User: How can a small helical binder grip a site that mixes acidic side chains, histidines and exposed backbone with a few hydrophobic groups? The target is 6-carboxy-5,6,7,8-tetrahydropterin synthase, and the design is a 71-residue minibinder.

Target: MFEIPKELKVPTGESLVYCPRRVMVSKEFTFDAAHHLFNYDGKCKALHGHTYRLQIAVSGLLDDRGMAVDFGDLKQIYKKHLEPSLDHHYLNESLPYMNTTAENMVYWIFKQVAQHLPKEREIRVEYIRLYETPTSFAEFRREWELDD

Starting binder: NRPETGVEVAEVINALMREYKDDGDFDELEEILFEIVEEYKAGGGDPEDYENLRSFVKQAMRSMRERRAAQ

A model of the two together, with the target as the first chain:
């Protein structure tokens, strides 16, 4: 007769929310895109293509399952609202009118994610980081949107 | 007819990548894309745009294969 392992304590109700504080979660996405940059006199620089790494960091208080934001929801925000303009696109046409620097792109992405996040449990975007190369990134942080 | 610009070639490349990314044959795609890039060069395309397009194809195909492998 095999002994059954000792009963595992099953968390219920309030015990599912162990942490009473704000927690940040992050998810990374990869996309490939082409673009031109424009110099001072409006002339196009050479065509460039990059594999970008995009980090979306959001925070909030935990729900009754112990989650700040479901990673699947971050994936759906990306797939519905970002990917159709980013992955395998010519950014100068697929994005709003801008010089498509990583700096301008992270701000646009920040605004898109902020617009589509759930409006509950003080959920908010903490930062967007966009790697244009493995060693070079631009980042926009929530506190800079709130600075005046 | 006038030669294609680097932008026009990049848009064709991106459109093909979008067509193939979910369930397309990446070996077939890569062959088509490098053929397009070489035709751009042979047709008198800008040498710097040629090198950048070729580099982009290499980068993007690696990225697409890694993403599919992670599914």
């Amino acid at each position: 007769m095999f002994e059954i392992p000792k009963e595992l304590k099953v968390p219920t109700g309030e015990s599912l929310v162990y942490c009473p504080r704000r927690v940040m979660v992050s998810k990374e996405f990869t996309f490939d895109a082409a673009h031109h940059l424009f110099n001072y006199d409006g002339k196009c620089k050479a065509l460039h293509g990059h594999t970008y790494r995009l980090q979306i960091a959001v925070s909030g208080l935990l729900d009754d399952r112990g989650m700040a934001v479901d990673f699947g929801d971050l994936k759906q925000i990306y797939k519905k609202h970002l990917e159709p303009s980013l992955d395998h696109h010519y950014l100068n046409e697929s994005l709003p009118y801008m010089n498509t620097t990583a700096e301008n792109m992270v701000y646009w992405i920040f605004k898109q994610v902020a617009q589509h996040l759930p409006k509950e449990r003080e959920i908010r975007v903490e930062y967007i980081r966009l790697y244009e190369t493995p060693t070079s990134f631009a980042e926009f942080r929530r506190e800079w949107e709130l600075d005046d | 007819n006038r030669p294609e610009t680097g932008v026009e070639v990049a848009e064709v490349i991106n459109a093909l990548m979008r067509e193939y990314k979910d369930d397309g044959d990446f070996d077939e795609l890569e062959e088509i894309l490098f053929e397009i890039v070489e035709e751009y060069k042979a047709g008198g395309g800008d040498p710097e745009d040629y090198e950048n397009l070729r580099s982009f194809v290499k980068q993007a195909m690696r990225s697409m294969r890694e993403r599919r492998a992670a599914q």

Model: Polar groups give up water when they are buried, so a binder has to offer them new partners while fitting the surface. This one meets the site with helices 1 and 3. All structures and effects on binding here are model predictions, untested by experiment. Each variant is compared with the parent sequence, meaning the best design so far.

User: What does E35A do?

Model: Computed binding is essentially unchanged, and the mutation is not kept. Position 35 lies on binder helix 2, where neither glutamate nor alanine makes lasting contact with the target.

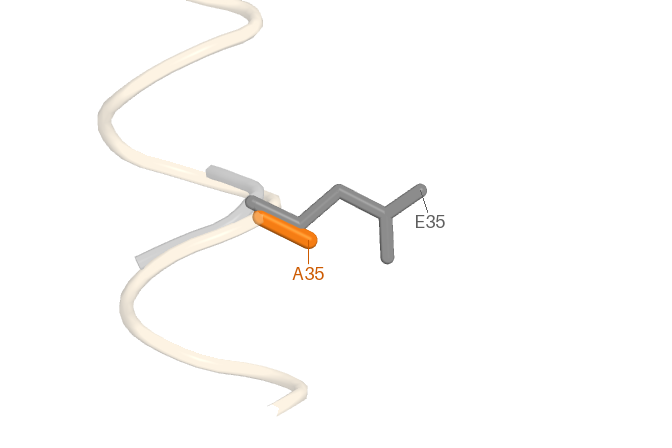
E35A has no target residue near enough to draw; close-ups show the old side chain in gray, the new in orange and target residues in blue. These views use one predicted model apiece and draw its polar contacts as dashes; only those that persist from model to model count as bonds in the text.

User: And N14G/M17F?

Model: The modelled interface deteriorates sharply. In the parent sequence, both helix 1 residues rest against target H88, and binder N14 also touches target H89 and hydrogen-bonds to its backbone. The variant cannot be placed reliably. Glycine may loosen the helix, or phenylalanine may crowd the site, but their effects cannot be separated.

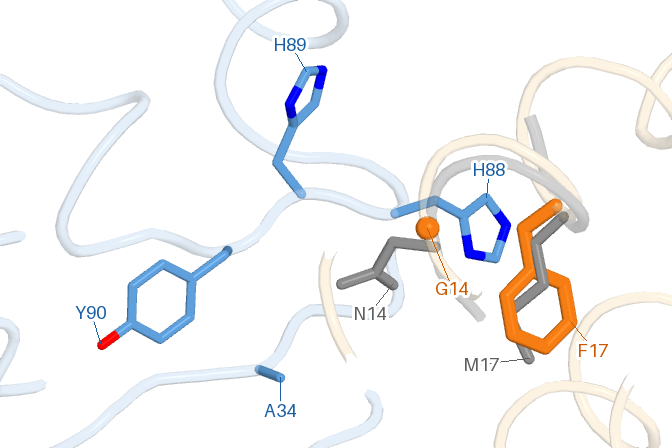
N14G/M17F beside target A34, H88, H89 and Y90.

User: How does A10I/E11R fare?

Model: It is a much better predicted binder and becomes the parent sequence. On helix 1, A10 touches target L47, whereas the larger I10 reaches target A34 and Y90. Binder E11 sits near the like charge of target E93, and R11 forms a salt bridge there. Binder N52 also gains packing against target L47, while binder V7 loses target H36. Hydrophobic burial and charge pairing plausibly both help, though neither mutation is tried alone.

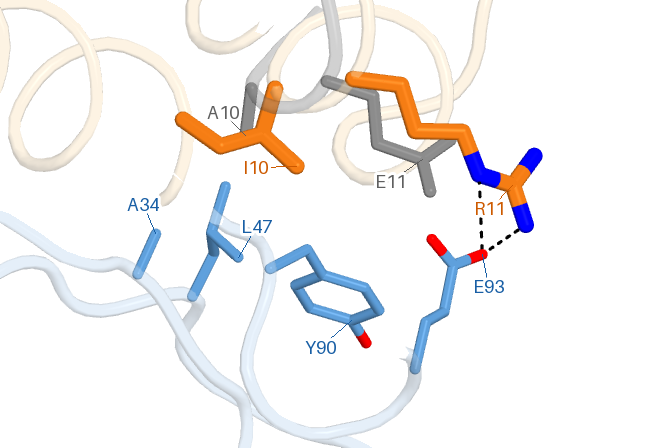
A10I/E11R with target A34, L47, Y90 and E93.

User: What about A60L?

Model: Computed binding goes down. Either side chain on helix 3 touches target D32, but with leucine, binder F56 loses its packing against D32 and binder Q59 its packing against target T51. The extra bulk probably disturbs these neighbors.

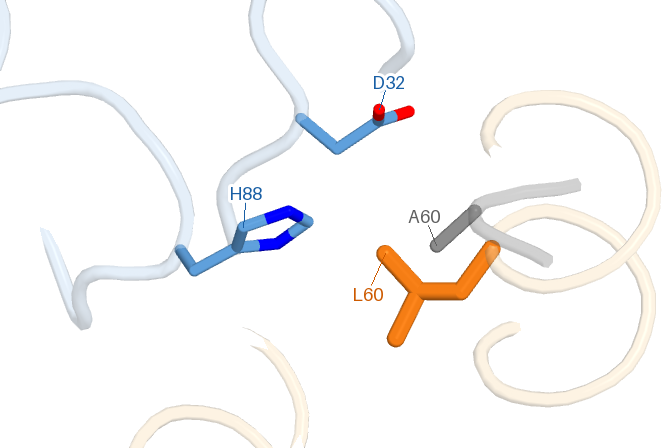
A60L near target D32 and H88.

User: What happens with R18Y?

Model: The predicted effect is strongly negative. R18 on helix 1 lies along target H88 and H89 and hydrogen-bonds to the H88 backbone, while tyrosine only grazes H88. A rigid ring apparently cannot reproduce arginine's flexible reach.

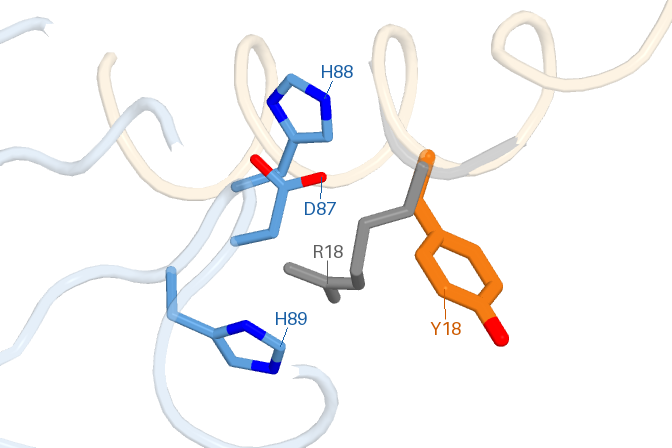
R18Y alongside target D87, H88 and H89.

User: And K21D?

Model: It is disfavored by the calculation. K21 on helix 1 forms salt bridges with target E83 and D87. Aspartate gives up both and puts a negative charge near D87, which likely explains the decline. Binder R67 also loses packing against target T30.

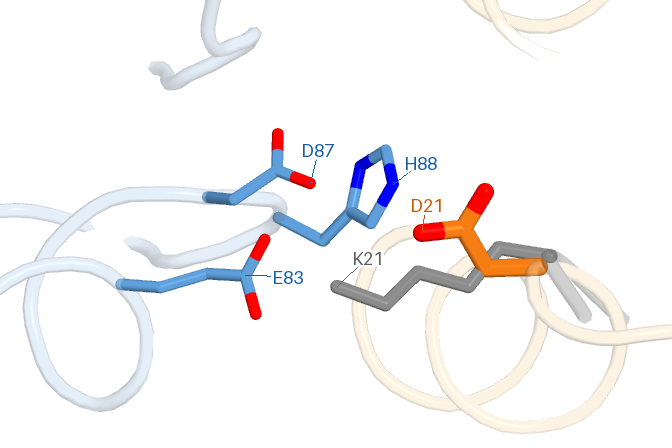
K21D facing target E83, D87 and H88.

User: How does V7W/N52S compare?

Model: This variant is a poorer predicted binder. Position 7 on helix 1 still touches target Y90, and position 52 on helix 3 keeps its packing and backbone hydrogen bond with target L47. The contacts do not explain the loss.

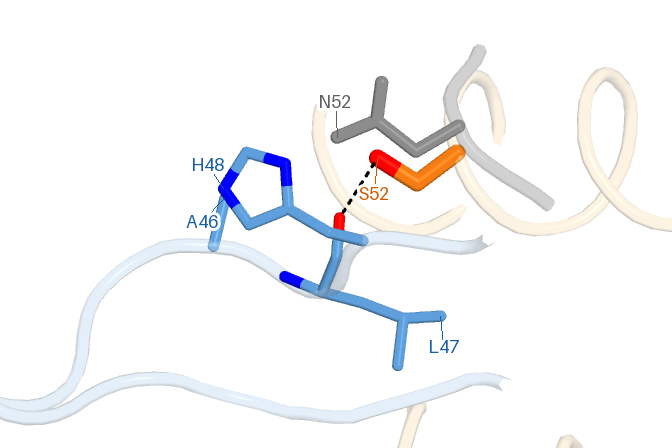
N52S with target A46, L47 and H48.

User: What does R11K do?

Model: Computed binding holds about level, so the parent sequence keeps R11. Lysine preserves the salt bridge to target E93 and adds packing against target Y90 and E93. This suggests that the positive charge matters more than which side chain carries it.

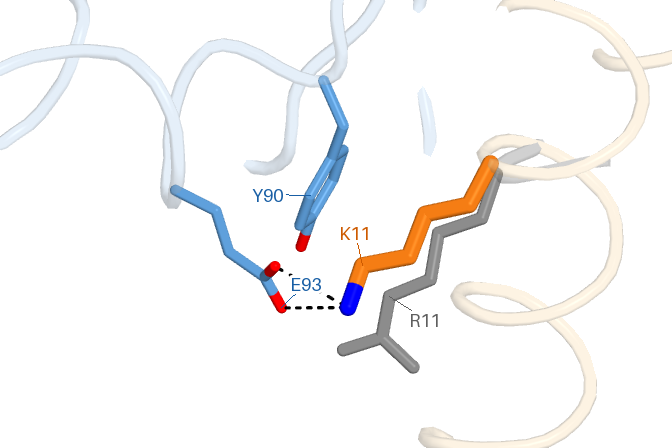
R11K beside target Y90 and E93.

User: And N52R/R67K?

Model: Computed binding goes down steeply. On helix 3, R52 retains its contacts with target L47, touches target A46 and hydrogen-bonds to target H48. Binder K67 still engages target T30 but lacks arginine's salt bridges to target D32 and D87. Losing them may outweigh the new contacts, although either mutation could be responsible.

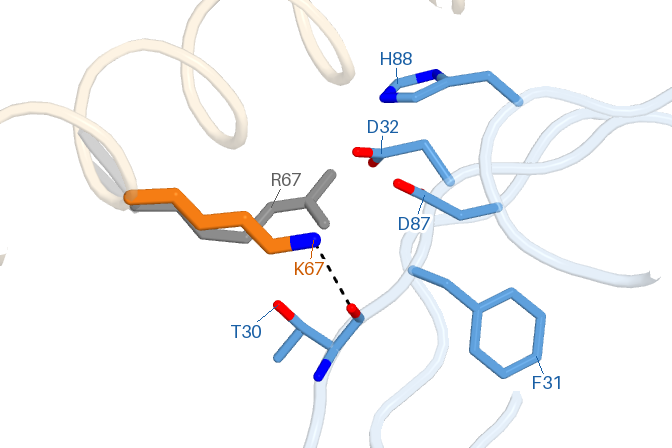
R67K among target T30, D32 and D87.

User: What comes of Q59L/A60R?

Model: The calculation strongly disfavors it. In the parent sequence, Q59 on helix 3 lies against target H50 and T51 and hydrogen-bonds to T51, while binder A60 touches target D32. The variant has no dependable bound structure. Arginine might seem to suit that aspartate, but the A60L result suggests there is little room. Q59L may also contribute.

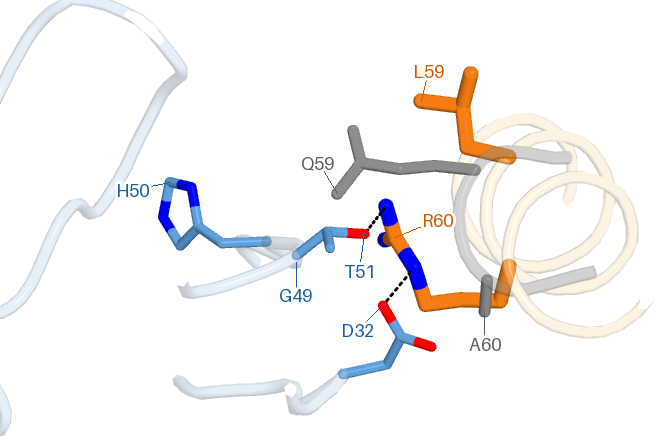
Q59L/A60R near target D32, H50 and T51.

User: How about G6A/R67D?

Model: The modelled interface deteriorates greatly. Position 6 on helix 1 only brushes target L47 either way. Binder D67 loses both salt bridges and the hydrogen bond to the backbone of target T30, which it scarcely reaches, and binder F56 loses target A34. A short acid facing an acidic patch is the likelier cause, though it is not isolated.

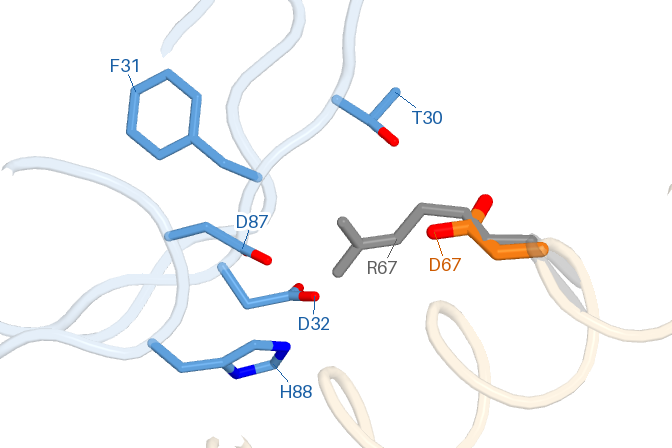
R67D with target T30, D32 and D87.

User: And R11K/R18N?

Model: The predicted effect is negative. Binder K11 still pairs with target E93, and R11K alone is neutral, which points to R18N. Asparagine hydrogen-bonds to target H88 but seems too short to cover H89. Three other contacts disappear: binder K21 with target E83, binder F56 with target A34, and the packing of binder N52 against target L47.

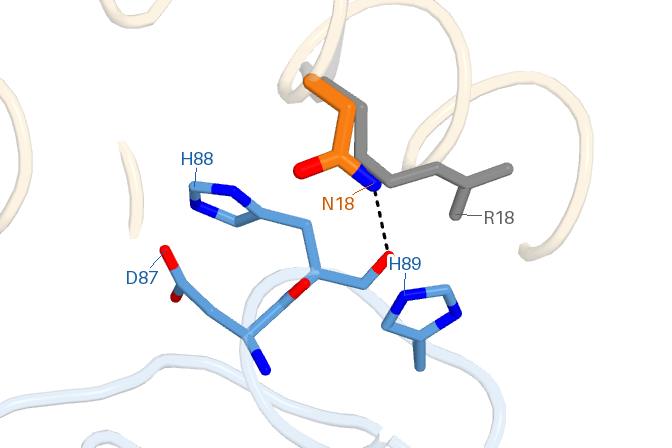
R18N beside target D87, H88 and H89.

User: What does A60S do?

Model: The predicted effect is neutral, and A60 stays. Serine touches target D32 just as alanine does, consistent with a position that accepts small side chains.

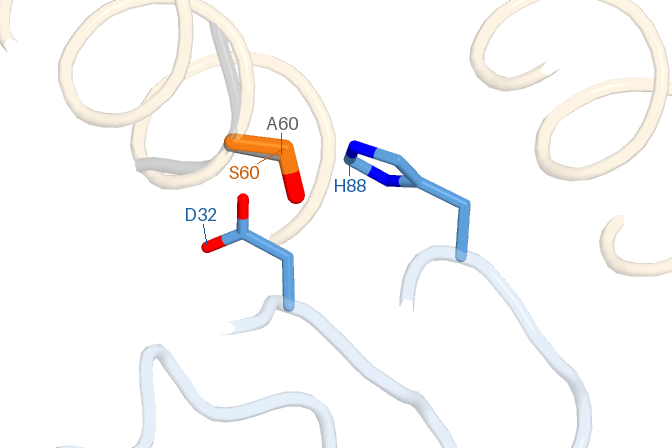
A60S next to target D32 and H88.

User: What about D49E?

Model: The modelled interface improves, and this variant becomes the parent sequence. D49 on helix 3 hydrogen-bonds to the backbone of target L47. Glutamate keeps that bond, adds one to target H36 and settles against target A46 and L47. Since the charge is the same, the gain probably comes from the reach of one extra methylene. Meanwhile, binder N52 shifts its packing from target L47 to H48, and binder F56 loses target A34.

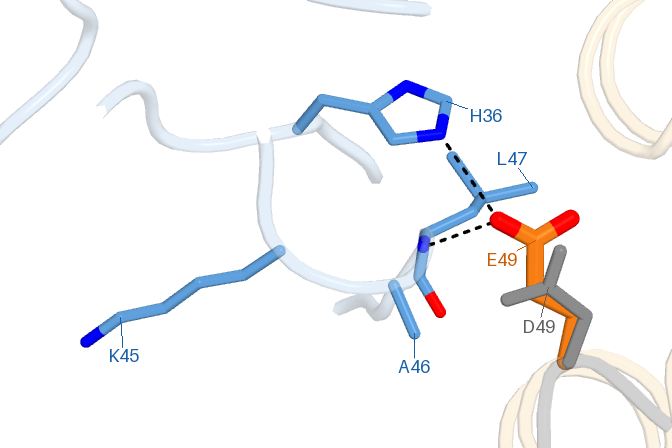
D49E with target H36, A46 and L47.

User: How does N14A/N52M fare?

Model: It is a far poorer predicted binder. Binder A14 keeps target H89 but loses H88. Binder M52 touches target L47 instead of H48 and lacks the backbone hydrogen bond, while binder E49 loses its packing. New hydrogen bonds from binder R18 and R67 to target H89 and H88, respectively, and binder F56's return to target A34 do not compensate. One or both asparagines appear to matter.

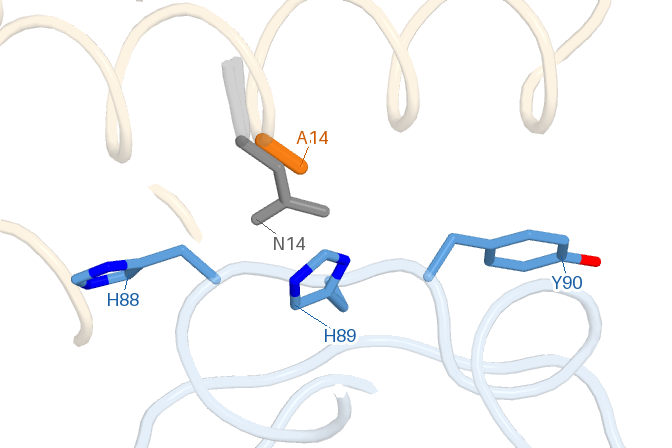
N14A near target H88, H89 and Y90.

User: And N14Y?

Model: Computed binding goes down. Tyrosine keeps target H88 and H89, extends to target A33 and A34, and hydrogen-bonds to the A34 backbone. However, binder I10 loses target A34 and Y90, binder K21 loses target H88, and binder F56 picks up target L47 and H48. The ring seems to gain its contacts at the expense of its helix 1 neighbors.

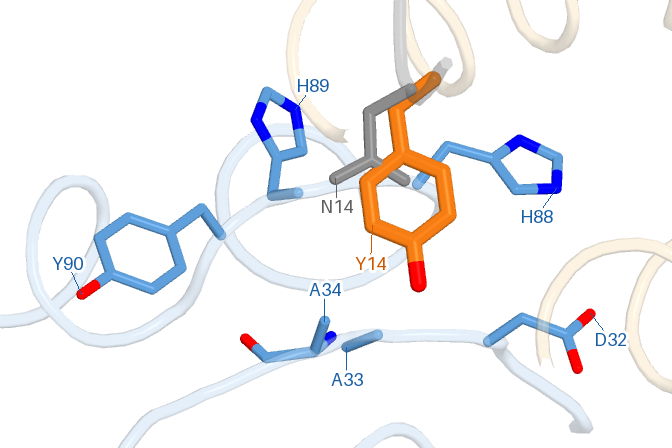
N14Y among target A33, A34, H88 and H89.

User: What does Q59I do?

Model: The calculation has no clear preference, so Q59 stays. Isoleucine still touches target H50 but gives up the packing and hydrogen bond with target T51, suggesting that this bond is dispensable.

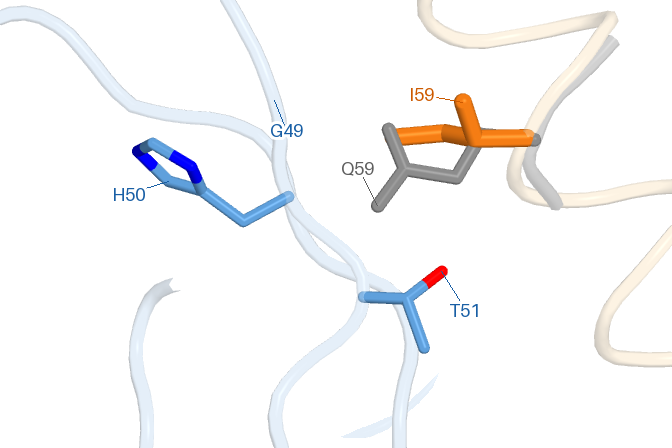
Q59I beside target G49, H50 and T51.

User: Which design is best overall, and what does this target want?

Model: The best carries A10I/E11R/D49E. It is a far better predicted binder than the start, with a confidently modelled interface.

Final binder: NRPETGVEVIRVINALMREYKDDGDFDELEEILFEIVEEYKAGGGDPEEYENLRSFVKQAMRSMRERRAAQ

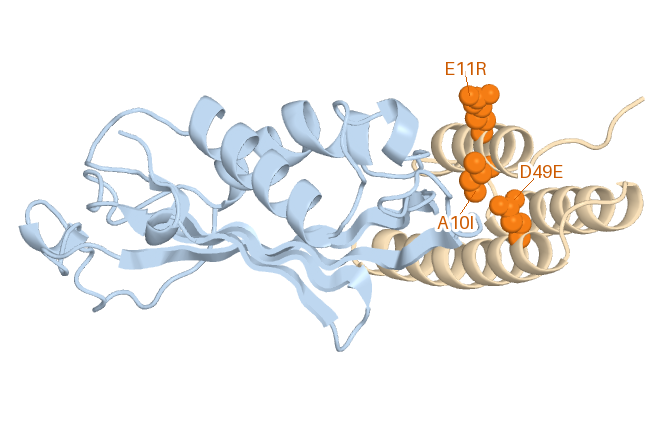
The final complex, with the target in pale blue, the binder in pale orange and side chains that differ from the start as orange spheres.

On binder helix 1, the predictions favor hydrophobic I10 against target A34, L47 and Y90, together with arginine or lysine at 11 for target E93. They also favor compact, polar N14 and long R18 against target H88 and H89, and positive K21 for target E83 and D87.

On binder helix 3, they favor E49 reaching target H36 and a small residue at 60. They also support keeping binder N52 at the target L47 backbone and binder R67 between target D32 and D87, though that evidence comes from paired mutations. Binder position 59 accepts glutamine or isoleucine. Binder L53, F56, S63 and M64 line the interface but are never varied.

The predictions argue against acids facing the target's acidic residues, bulk at binder position 60, tyrosine at 14 or 18, and a shortened side chain at 18. Added contacts tend to be favored when they leave the neighboring interactions largely intact.